# Mutating a nanobody against a cyanobacterial chorismate mutase

The starting design is a 120-residue nanobody modelled against chorismate mutase from Cyanophyceae. All structures here are computer models, and every effect on binding is predicted from them rather than measured.

Target sequence: MKDIKYFRQEIDILDETLVKILVKRFDICRQVGIYKKKVGMPVMQPERVKAVKEKCAKLGEKHGINPDFLRQLYELIIFETCQLEEQLFQDFNIREKSATNSSKNGERDSLLVESMRQNSC

Starting nanobody: QVQLQESGGGSVQAGGSLRLSCVASGSTDSINFTDWYRQAPGKQRELVAGIFNNGVLTYGDFVKGRFTISRDNAKNTVYLQMDSLKPEDTAVYYCAAIIILRTTTVLYYWGHGTQVTVSS

Structure prediction before any mutation:
């Protein structure tokens, strides 16, 4: 006899997929954070934040999802993204490694290390 | 771990061209982007160019269209084509491979560098 467990199993599969999509989105956002640092852009970009929330709200309305719910959902997602980008800008999160086969060239004896440090934008 | 081998440096007259190569080996699937940096004596290291795995490019302001970064995925090689070279471009050029961890740690793997000398 099929019961509510069958519906819960379908939801569990969808929830796993949803989390995996968020993971991919965060991976891309980490790269965006590094790009921002490289080109001198600020982490917070209010017009972009507004545009993403409105775009996703409009997409939700098109597909029968409450647009206010999606605005709130993306506010949470974007807040988490901004926290990730802020953490990436901290100097202590950068670790330098030698990428050579020489055993004498361990980490940290290079003049390269100090020139990479920057404060958050 | 990632190993990097730079090549293609040397001496050239002003106005000349050089192509640098950076061959990556080891855990190359984990690399998120590859950069070329340069450091002249008495100066801080500066970004020359970068290429993300998705093809997004970055260039230092001083490049002004003179240098082009590109990648050959089949050879795990990133190239820096340097045209219209000036004496100011004289420096040691370093390849760096960057891995961004989900723990927010950023790992920079550095090669030994290759010397570029531009004579006036």
């Amino acid at each position: 006899m099929k019961d509510i467990k069958y519906f819960r199993q379908e939801i569990d599969i969808l929830d796993e997929t949803l989390v995996k999509i968020l993971v991919k989105r965060f991976d891309i956002c980490r790269q965006v954070g590094i790009y921002k640092k490289k080109v001198g852009m600020p982490v917070m970009q209010p017009e972009r934040v507004k545009a993403v929330k409105e775009k996703c709200a409009k997409l939700g309305e098109k597909h029968g999802i409450n647009p206010d719910f999606l605005r709130q959902l993306y506010e949470l997602i974007i807040f988490e993204t901004c926290q990730l980008e802020e953490q990436l800008f901290q100097d202590f999160n950068i670790r330098e490694k030698s990428a050579t086969n020489s055993s004498k060239n361990g980490e940290r004896d290079s003049l390269l290390v100090e020139s990479m440090r920057q404060n958050s934008c | 771990q990632v190993q990097l081998q730079e090549s293609g440096g040397g001496s050239v007259q002003a106005g000349g061209s050089l192509r640098l190569s950076c061959v990556a080996s080891g855990s190359t699937d984990s690399i998120n982007f590859t950069d070329w940096y340069r450091q002249a004596p008495g100066k801080q290291r500066e970004l020359v160019a970068g290429i993300f795995n998705n093809g997004v490019l970055t260039y230092g302001d001083f490049v002004k269209g003179r240098f082009t970064i590109s990648r050959d995925n089949a050879k795990n090689t990133v190239y820096l084509q340097m045209d219209s070279l000036k004496p100011e471009d004289t420096a040691v050029y370093y390849c760096a491979a960057i891995i961004i961890l989900r723990t927010t740690t950023v790992l920079y793997y550095w090669g030994h560098g290759t010397q570029v000398t531009v004579s006036s």

Residues are numbered sequentially along each chain, without an antibody numbering scheme.

The nanobody meets two surfaces. On a target helix, binder F33, F52, V56, T58 and I100 cover the stretch from R30 to K38, while binder D35 and R102 form salt bridges with target K38 and D27, respectively. Along an extended target segment from N93 to A99, binder V106 and Y108 in CDR3, with framework W110, make backbone-to-backbone hydrogen bonds.

Each variant is built on the current lead, the best design up to that point, and compared with it. Mutations carry forward only when their variant takes the lead.

## V106F

The predicted affinity of the V106F variant comes out far behind that of the starting design. Binder V106 rests against target I94 and pairs its backbone with target N93 and R95. Valine suits an extended strand, and a bulky ring may disturb that pairing, but the variant has no reliable modelled position to confirm this.

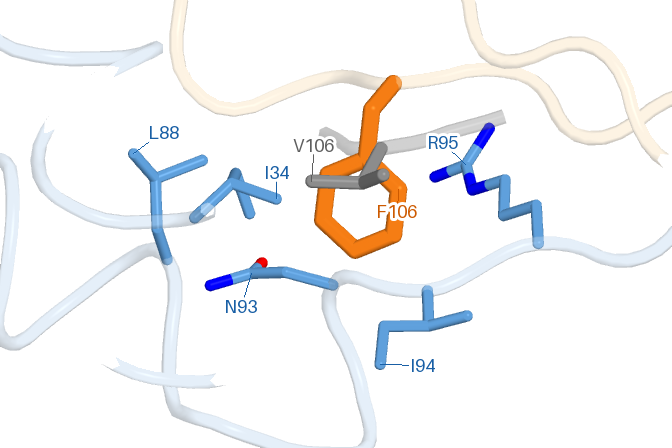
V106F laid onto the earlier pose near target I34, L88 and N93 to R95, with the old side chain gray, the new one orange and target residues blue. These views use one predicted model apiece and draw its polar contacts as dashes; the text goes by what most predictions agree on, which may be fewer bonds.

## F33D and R102N

Together, F33D and R102N are predicted to make a worse binder. Binder F33 covers target I34 and K38, while binder R102 touches target V23 and R30 and pairs with D27. The variant cannot be placed with confidence. Losing either the aromatic surface or the salt bridge could account for the decline.

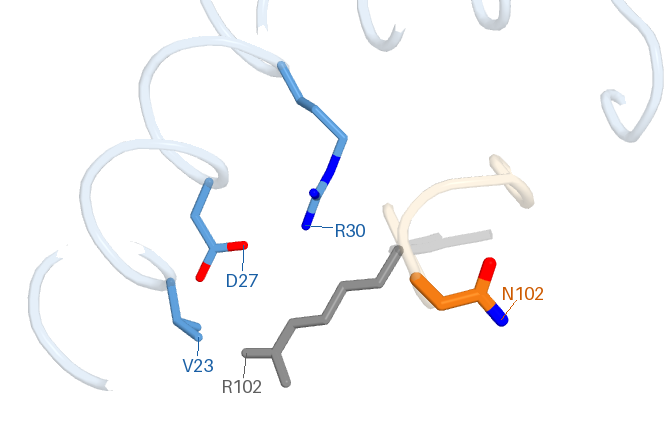
R102N beside target V23, D27 and R30.

## N32E and I100M

With N32E and I100M, computed binding falls sharply. Binder N32 only grazes target Q31, whereas binder I100 nestles against target R30, Q31 and I34. No dependable arrangement emerges for the variant. Flexible methionine may fill that site less well than branched isoleucine, though the added glutamate could also be responsible.

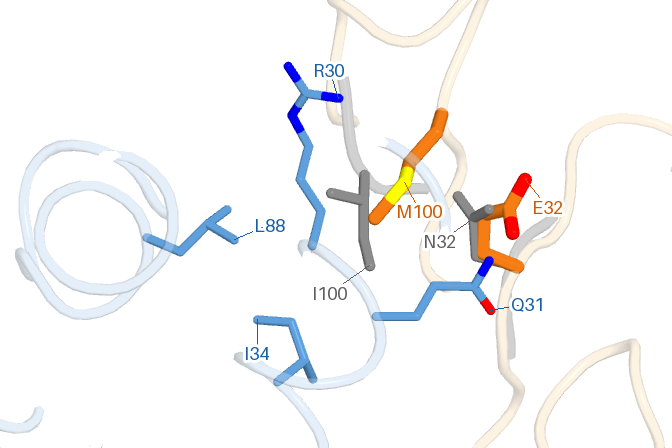
I100M and N32E overlaid on the earlier pose, with target R30, Q31, I34 and L88.

## T58Y and L107D

The T58Y and L107D variant has a firmer predicted hold and becomes the current lead. Tyrosine at binder position 58 keeps threonine's contacts with target Y35 and K38 and extends to V39. At binder position 107, a leucine lying against target R95 gives way to an aspartate that forms a salt bridge with it and also touches target K97.

Both changes make chemical sense: a broad ring covers more helix, and an acid complements a basic strand. The binder also shifts, gaining a hydrogen bond from its Y37 to target K38 but losing the backbone pairing of its W110 with target K97. Neither mutation can be credited alone.

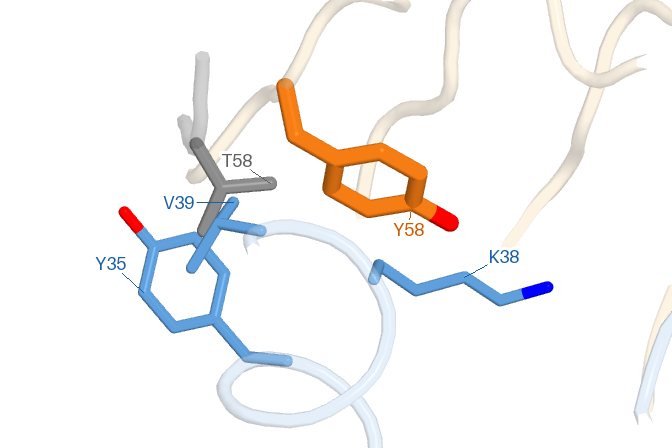
T58Y with target Y35, K38 and V39.

## F52I and Y58V

Predicted affinity drops steeply for F52I with Y58V. In the current lead, binder F52 lies against target Q31, I34 and Y35, and binder Y58 also contacts that tyrosine. Shrinking both rings at once may leave too little surface against the helix, although the variant's placement is too uncertain to show what remains.

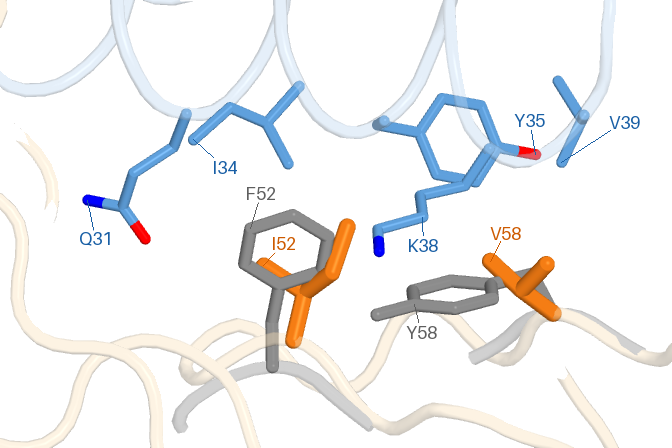
Y58V and F52I superimposed on the earlier pose, near target Q31, I34, Y35, K38 and V39.

## T104N

Set against the current lead, T104N comes out ahead in predicted affinity and is carried forward. Binder T104 simply rests on target Q87 and L88. Asparagine hydrogen-bonds to target R30 and Q87 and lies against L84 and Q87. Its amide can both donate and accept hydrogen bonds, which plausibly suits this spot between two polar side chains.

The neighbouring part of CDR3 also moves: binder V106 exchanges a backbone bond to target N93 for one to D91.

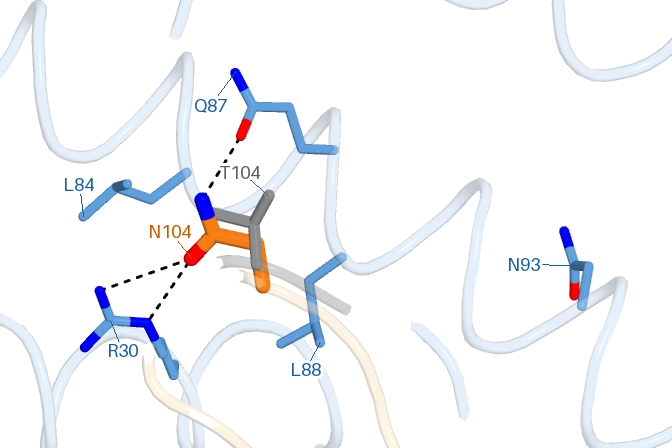
T104N among target R30, L84, Q87, L88 and N93.

## F52N

F52N is expected to give a weaker binder. The ring of binder F52 touches target Q31, I34 and Y35, while asparagine keeps no lasting contact. The nanobody shifts so that its F33 reaches target Q31 and Y35, but its Y37 loses the hydrogen bond to target K38. A small polar group seems a poor substitute for nonpolar surface here.

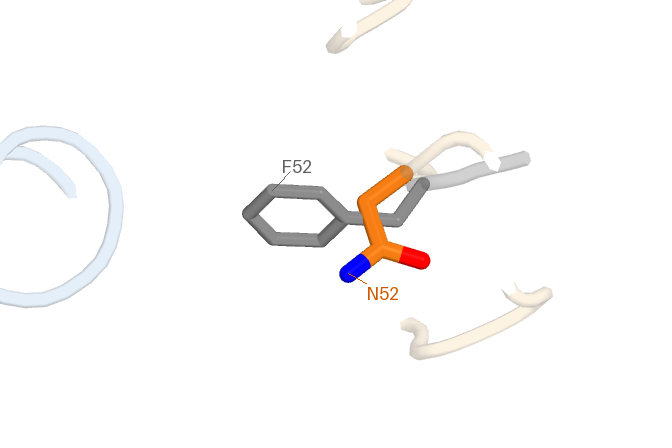
F52N with the old binder laid onto the new pose and no target residue near enough to draw.

## I100W

I100W sends modelled binding far below the current lead's. Tryptophan retains isoleucine's contacts with target R30, Q31 and I34 but loses L88. As the binder repositions, its R102 loses packing and a backbone hydrogen bond with target R30, and its N104 loses the bond to target Q87. Despite some new contacts elsewhere, the large indole appears to displace useful neighbours.

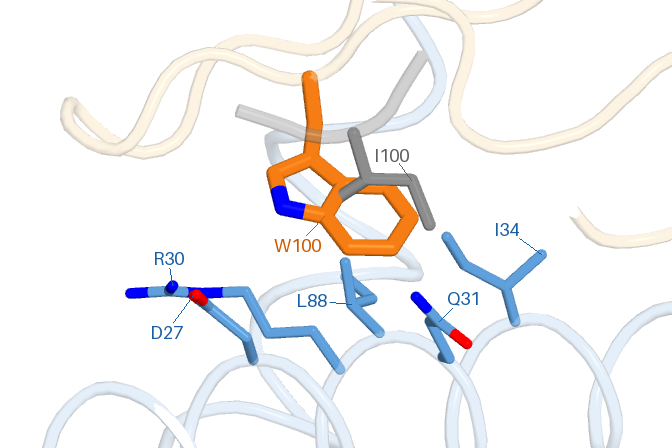
I100W with target D27, R30, Q31, I34 and L88.

## I100E

The predicted hold of I100E is much looser than the current lead's. Target R30 might look like a partner for glutamate, but binder I100 also touches the nonpolar target residues I34 and L88, where burying a charge would be costly. This remains an inference, since the model finds no convincing fit.

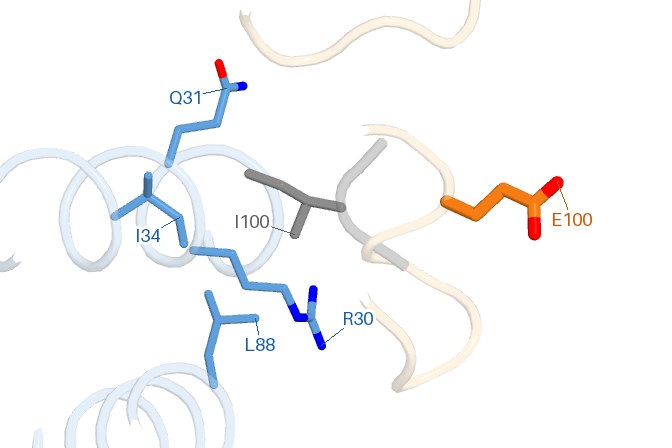
I100E placed on the earlier pose beside target R30, Q31, I34 and L88.

## N104W and V106E

Computed affinity is down heavily for N104W with V106E. Tryptophan removes the amide that bonds to target R30 and Q87, and glutamate puts a charge where binder V106 meets target F92. Either could be damaging, and there is no trustworthy structure of the variant to help separate them.

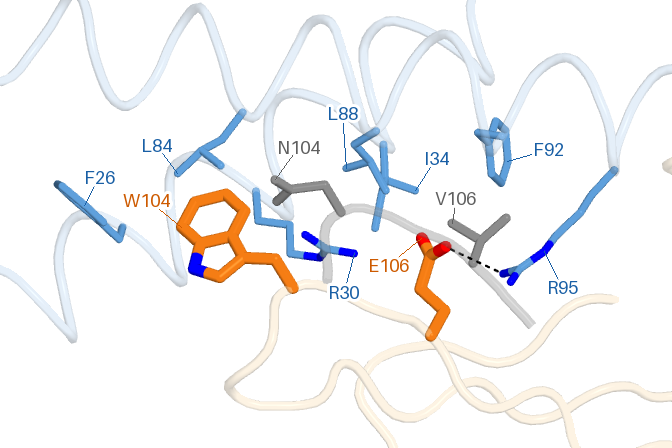
N104W and V106E with target F26, R30, I34, L84, L88, F92 and R95.

## R102D and Y108I

The R102D and Y108I variant trails the current lead by a wide margin in predicted affinity. Binder R102 bridges to target D27, so aspartate would turn attraction into repulsion, even though it removes a like-charge encounter with target R30. Binder Y108 also gives up the ring it presents near target F92 and E96. How this variant sits is unresolved.

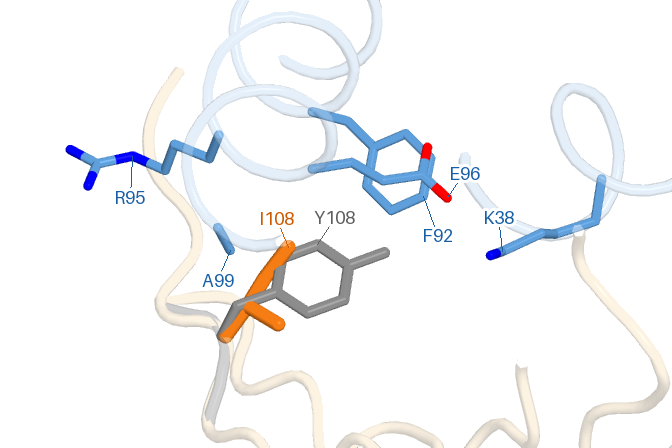
Y108I overlaid on the earlier pose, with target K38, F92, R95, E96 and A99.

## N32D and F52I

N32D with F52I is predicted to make a better binder and becomes the current lead. Where binder N32 hardly reaches target Q31, aspartate hydrogen-bonds to it. Binder I52 keeps contact with target Y35 but gives up Q31 and I34.

In the shifted complex, binder F33 spreads onto target Q31 and Y35, and binder N53 bonds to Q31, while binder V106 leaves target D91 and F92. Position 52 evidently need not be aromatic in this setting. The earlier loss with F52I came alongside Y58V and without binder D32, so the effect of isoleucine alone is unknown.

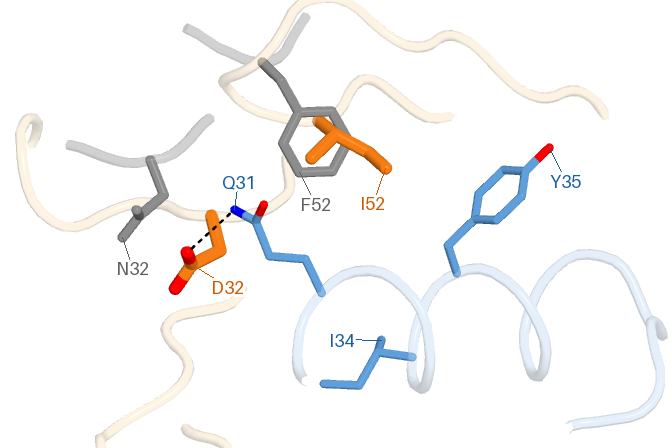
F52I and N32D beside target Q31, I34 and Y35.

## Y58V

On its own, Y58V lowers predicted binding. Valine still touches target Y35 and V39, but no longer K38. This suggests that tyrosine's reach matters, perhaps because its ring can lie along the lysine's hydrocarbon chain while covering the other two residues.

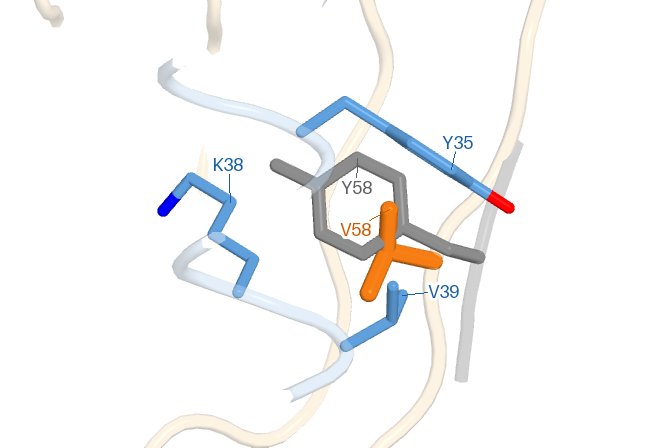
Y58V with target Y35, K38 and V39.

## D32P

Judged against the current lead, D32P has a looser modelled hold. Proline touches target Q31 but cannot reproduce aspartate's hydrogen bond, and it may also constrain CDR1. Gains elsewhere, including a salt bridge from binder D107 to target K97, apparently do not compensate.

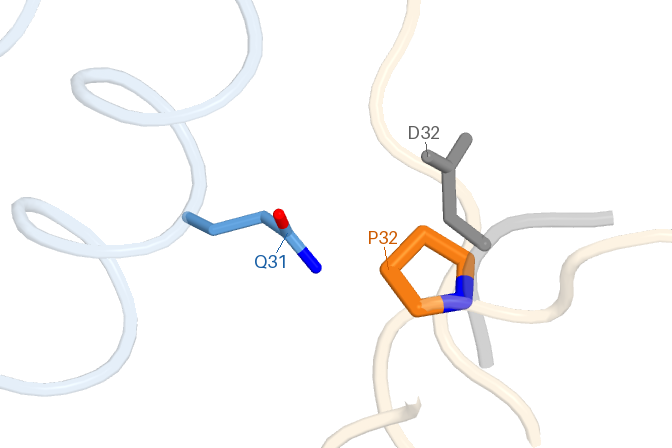
D32P next to target Q31.

## I98V and V106F

I98V with V106F registers a large fall in predicted affinity. Binder position 98 only brushes target K38 with either side chain. In the current lead, binder V106 sits against target I34 and L88 and pairs with the backbone of N93 and R95, whereas phenylalanine contacts only target F92. Binder Y108 also loses its backbone bond to target R95. Disrupted strand pairing is a likely cause, though I98V may contribute.

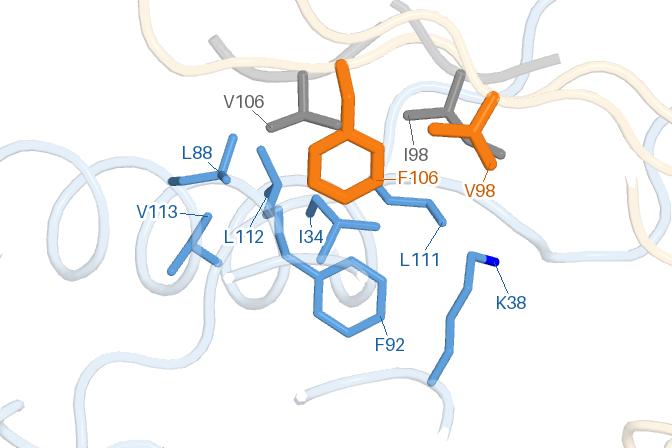
V106F and I98V with target I34, K38, L88, F92 and L111 to V113.

## D32E and N53S

The D32E and N53S variant comes out far behind in computed affinity. Both new side chains still hydrogen-bond to target Q31, so the local contacts do not explain the loss. The binder does shift, and its V106 loses target I34 and the pairing with N93 and R95, bonding to D91 instead. That may matter, although a similar move toward target D91 accompanies the gain with T104N.

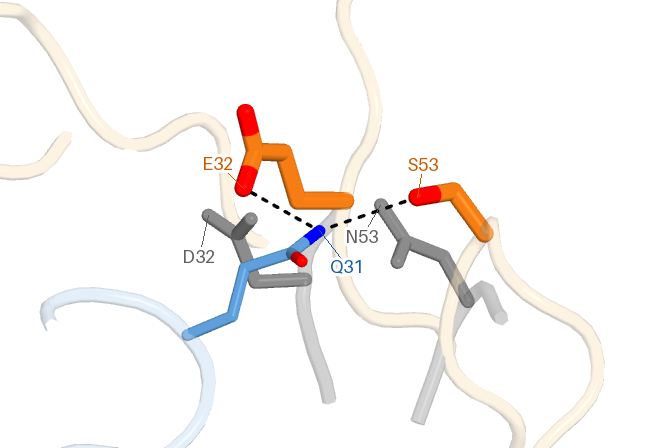
D32E and N53S around target Q31.

## L57P and V106F

L57P with V106F is expected to bind much more weakly. Binder position 57 has no stable target contact before or after, but proline could distort CDR2, and neighbouring V56 loses target Y35. Binder F106 touches target I34, D91, F92 and R95 and keeps a backbone bond to R95, yet lacks valine's pairing with N93. The salt bridge from binder D107 to target R95 also disappears. Touching more residues need not mean a better fit.

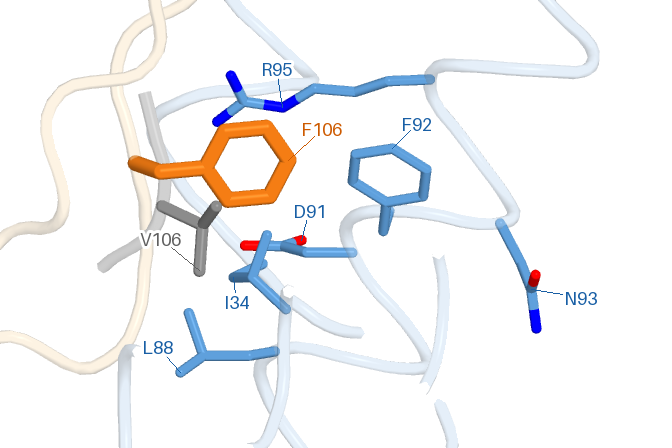
V106F among target I34, L88, D91, F92, N93 and R95.

## The resulting design

The best design is the lead established by N32D and F52I, which also carries T58Y, T104N and L107D. It is predicted to bind far better than the starting nanobody, with moderate confidence in the modelled interface.

Final sequence: QVQLQESGGGSVQAGGSLRLSCVASGSTDSIDFTDWYRQAPGKQRELVAGIINNGVLYYGDFVKGRFTISRDNAKNTVYLQMDSLKPEDTAVYYCAAIIILRTNTVDYYWGHGTQVTVSS

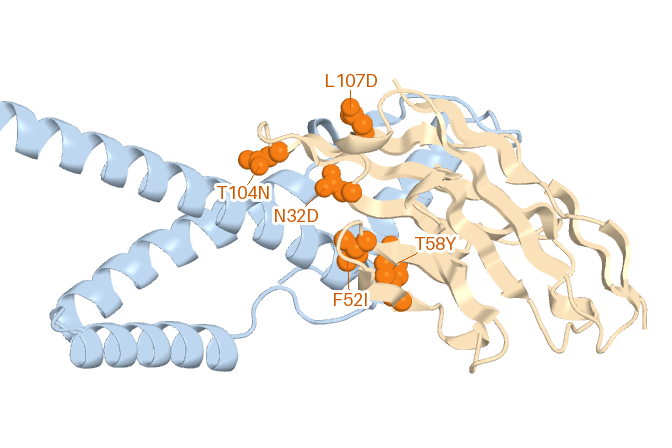
The whole final complex, with the target pale blue, the binder pale orange and side chains that differ from the start as orange spheres.

## What this target wants from a binder

Along the target helix, the predictions favor hydrogen-bonding partners for Q31, supplied by binder D32 and N53, and nonpolar cover for I34, Y35 and V39, supplied by binder F33, I52 and Y58. Tyrosine does better than valine at binder position 58, while position 52 accommodates phenylalanine or, alongside D32, isoleucine. Binder D35 and R102 provide opposite charges for target K38 and D27.

In CDR3, the favored pattern is isoleucine at 100, an amide at 104 to link target R30 and Q87, and compact valine at 106, which joins binder Y108 in pairing with the target's backbone. An acid at binder position 107 complements target R95, although its benefit is never isolated.

The predictions argue against tryptophan or glutamate at binder position 100, phenylalanine at 106, asparagine at 52 and proline at 32. Variants that replace binder R102 also lose ground, though always with a second mutation. Even conservative changes deserve a look across the whole interface, since they can preserve local contacts while distant ones rearrange.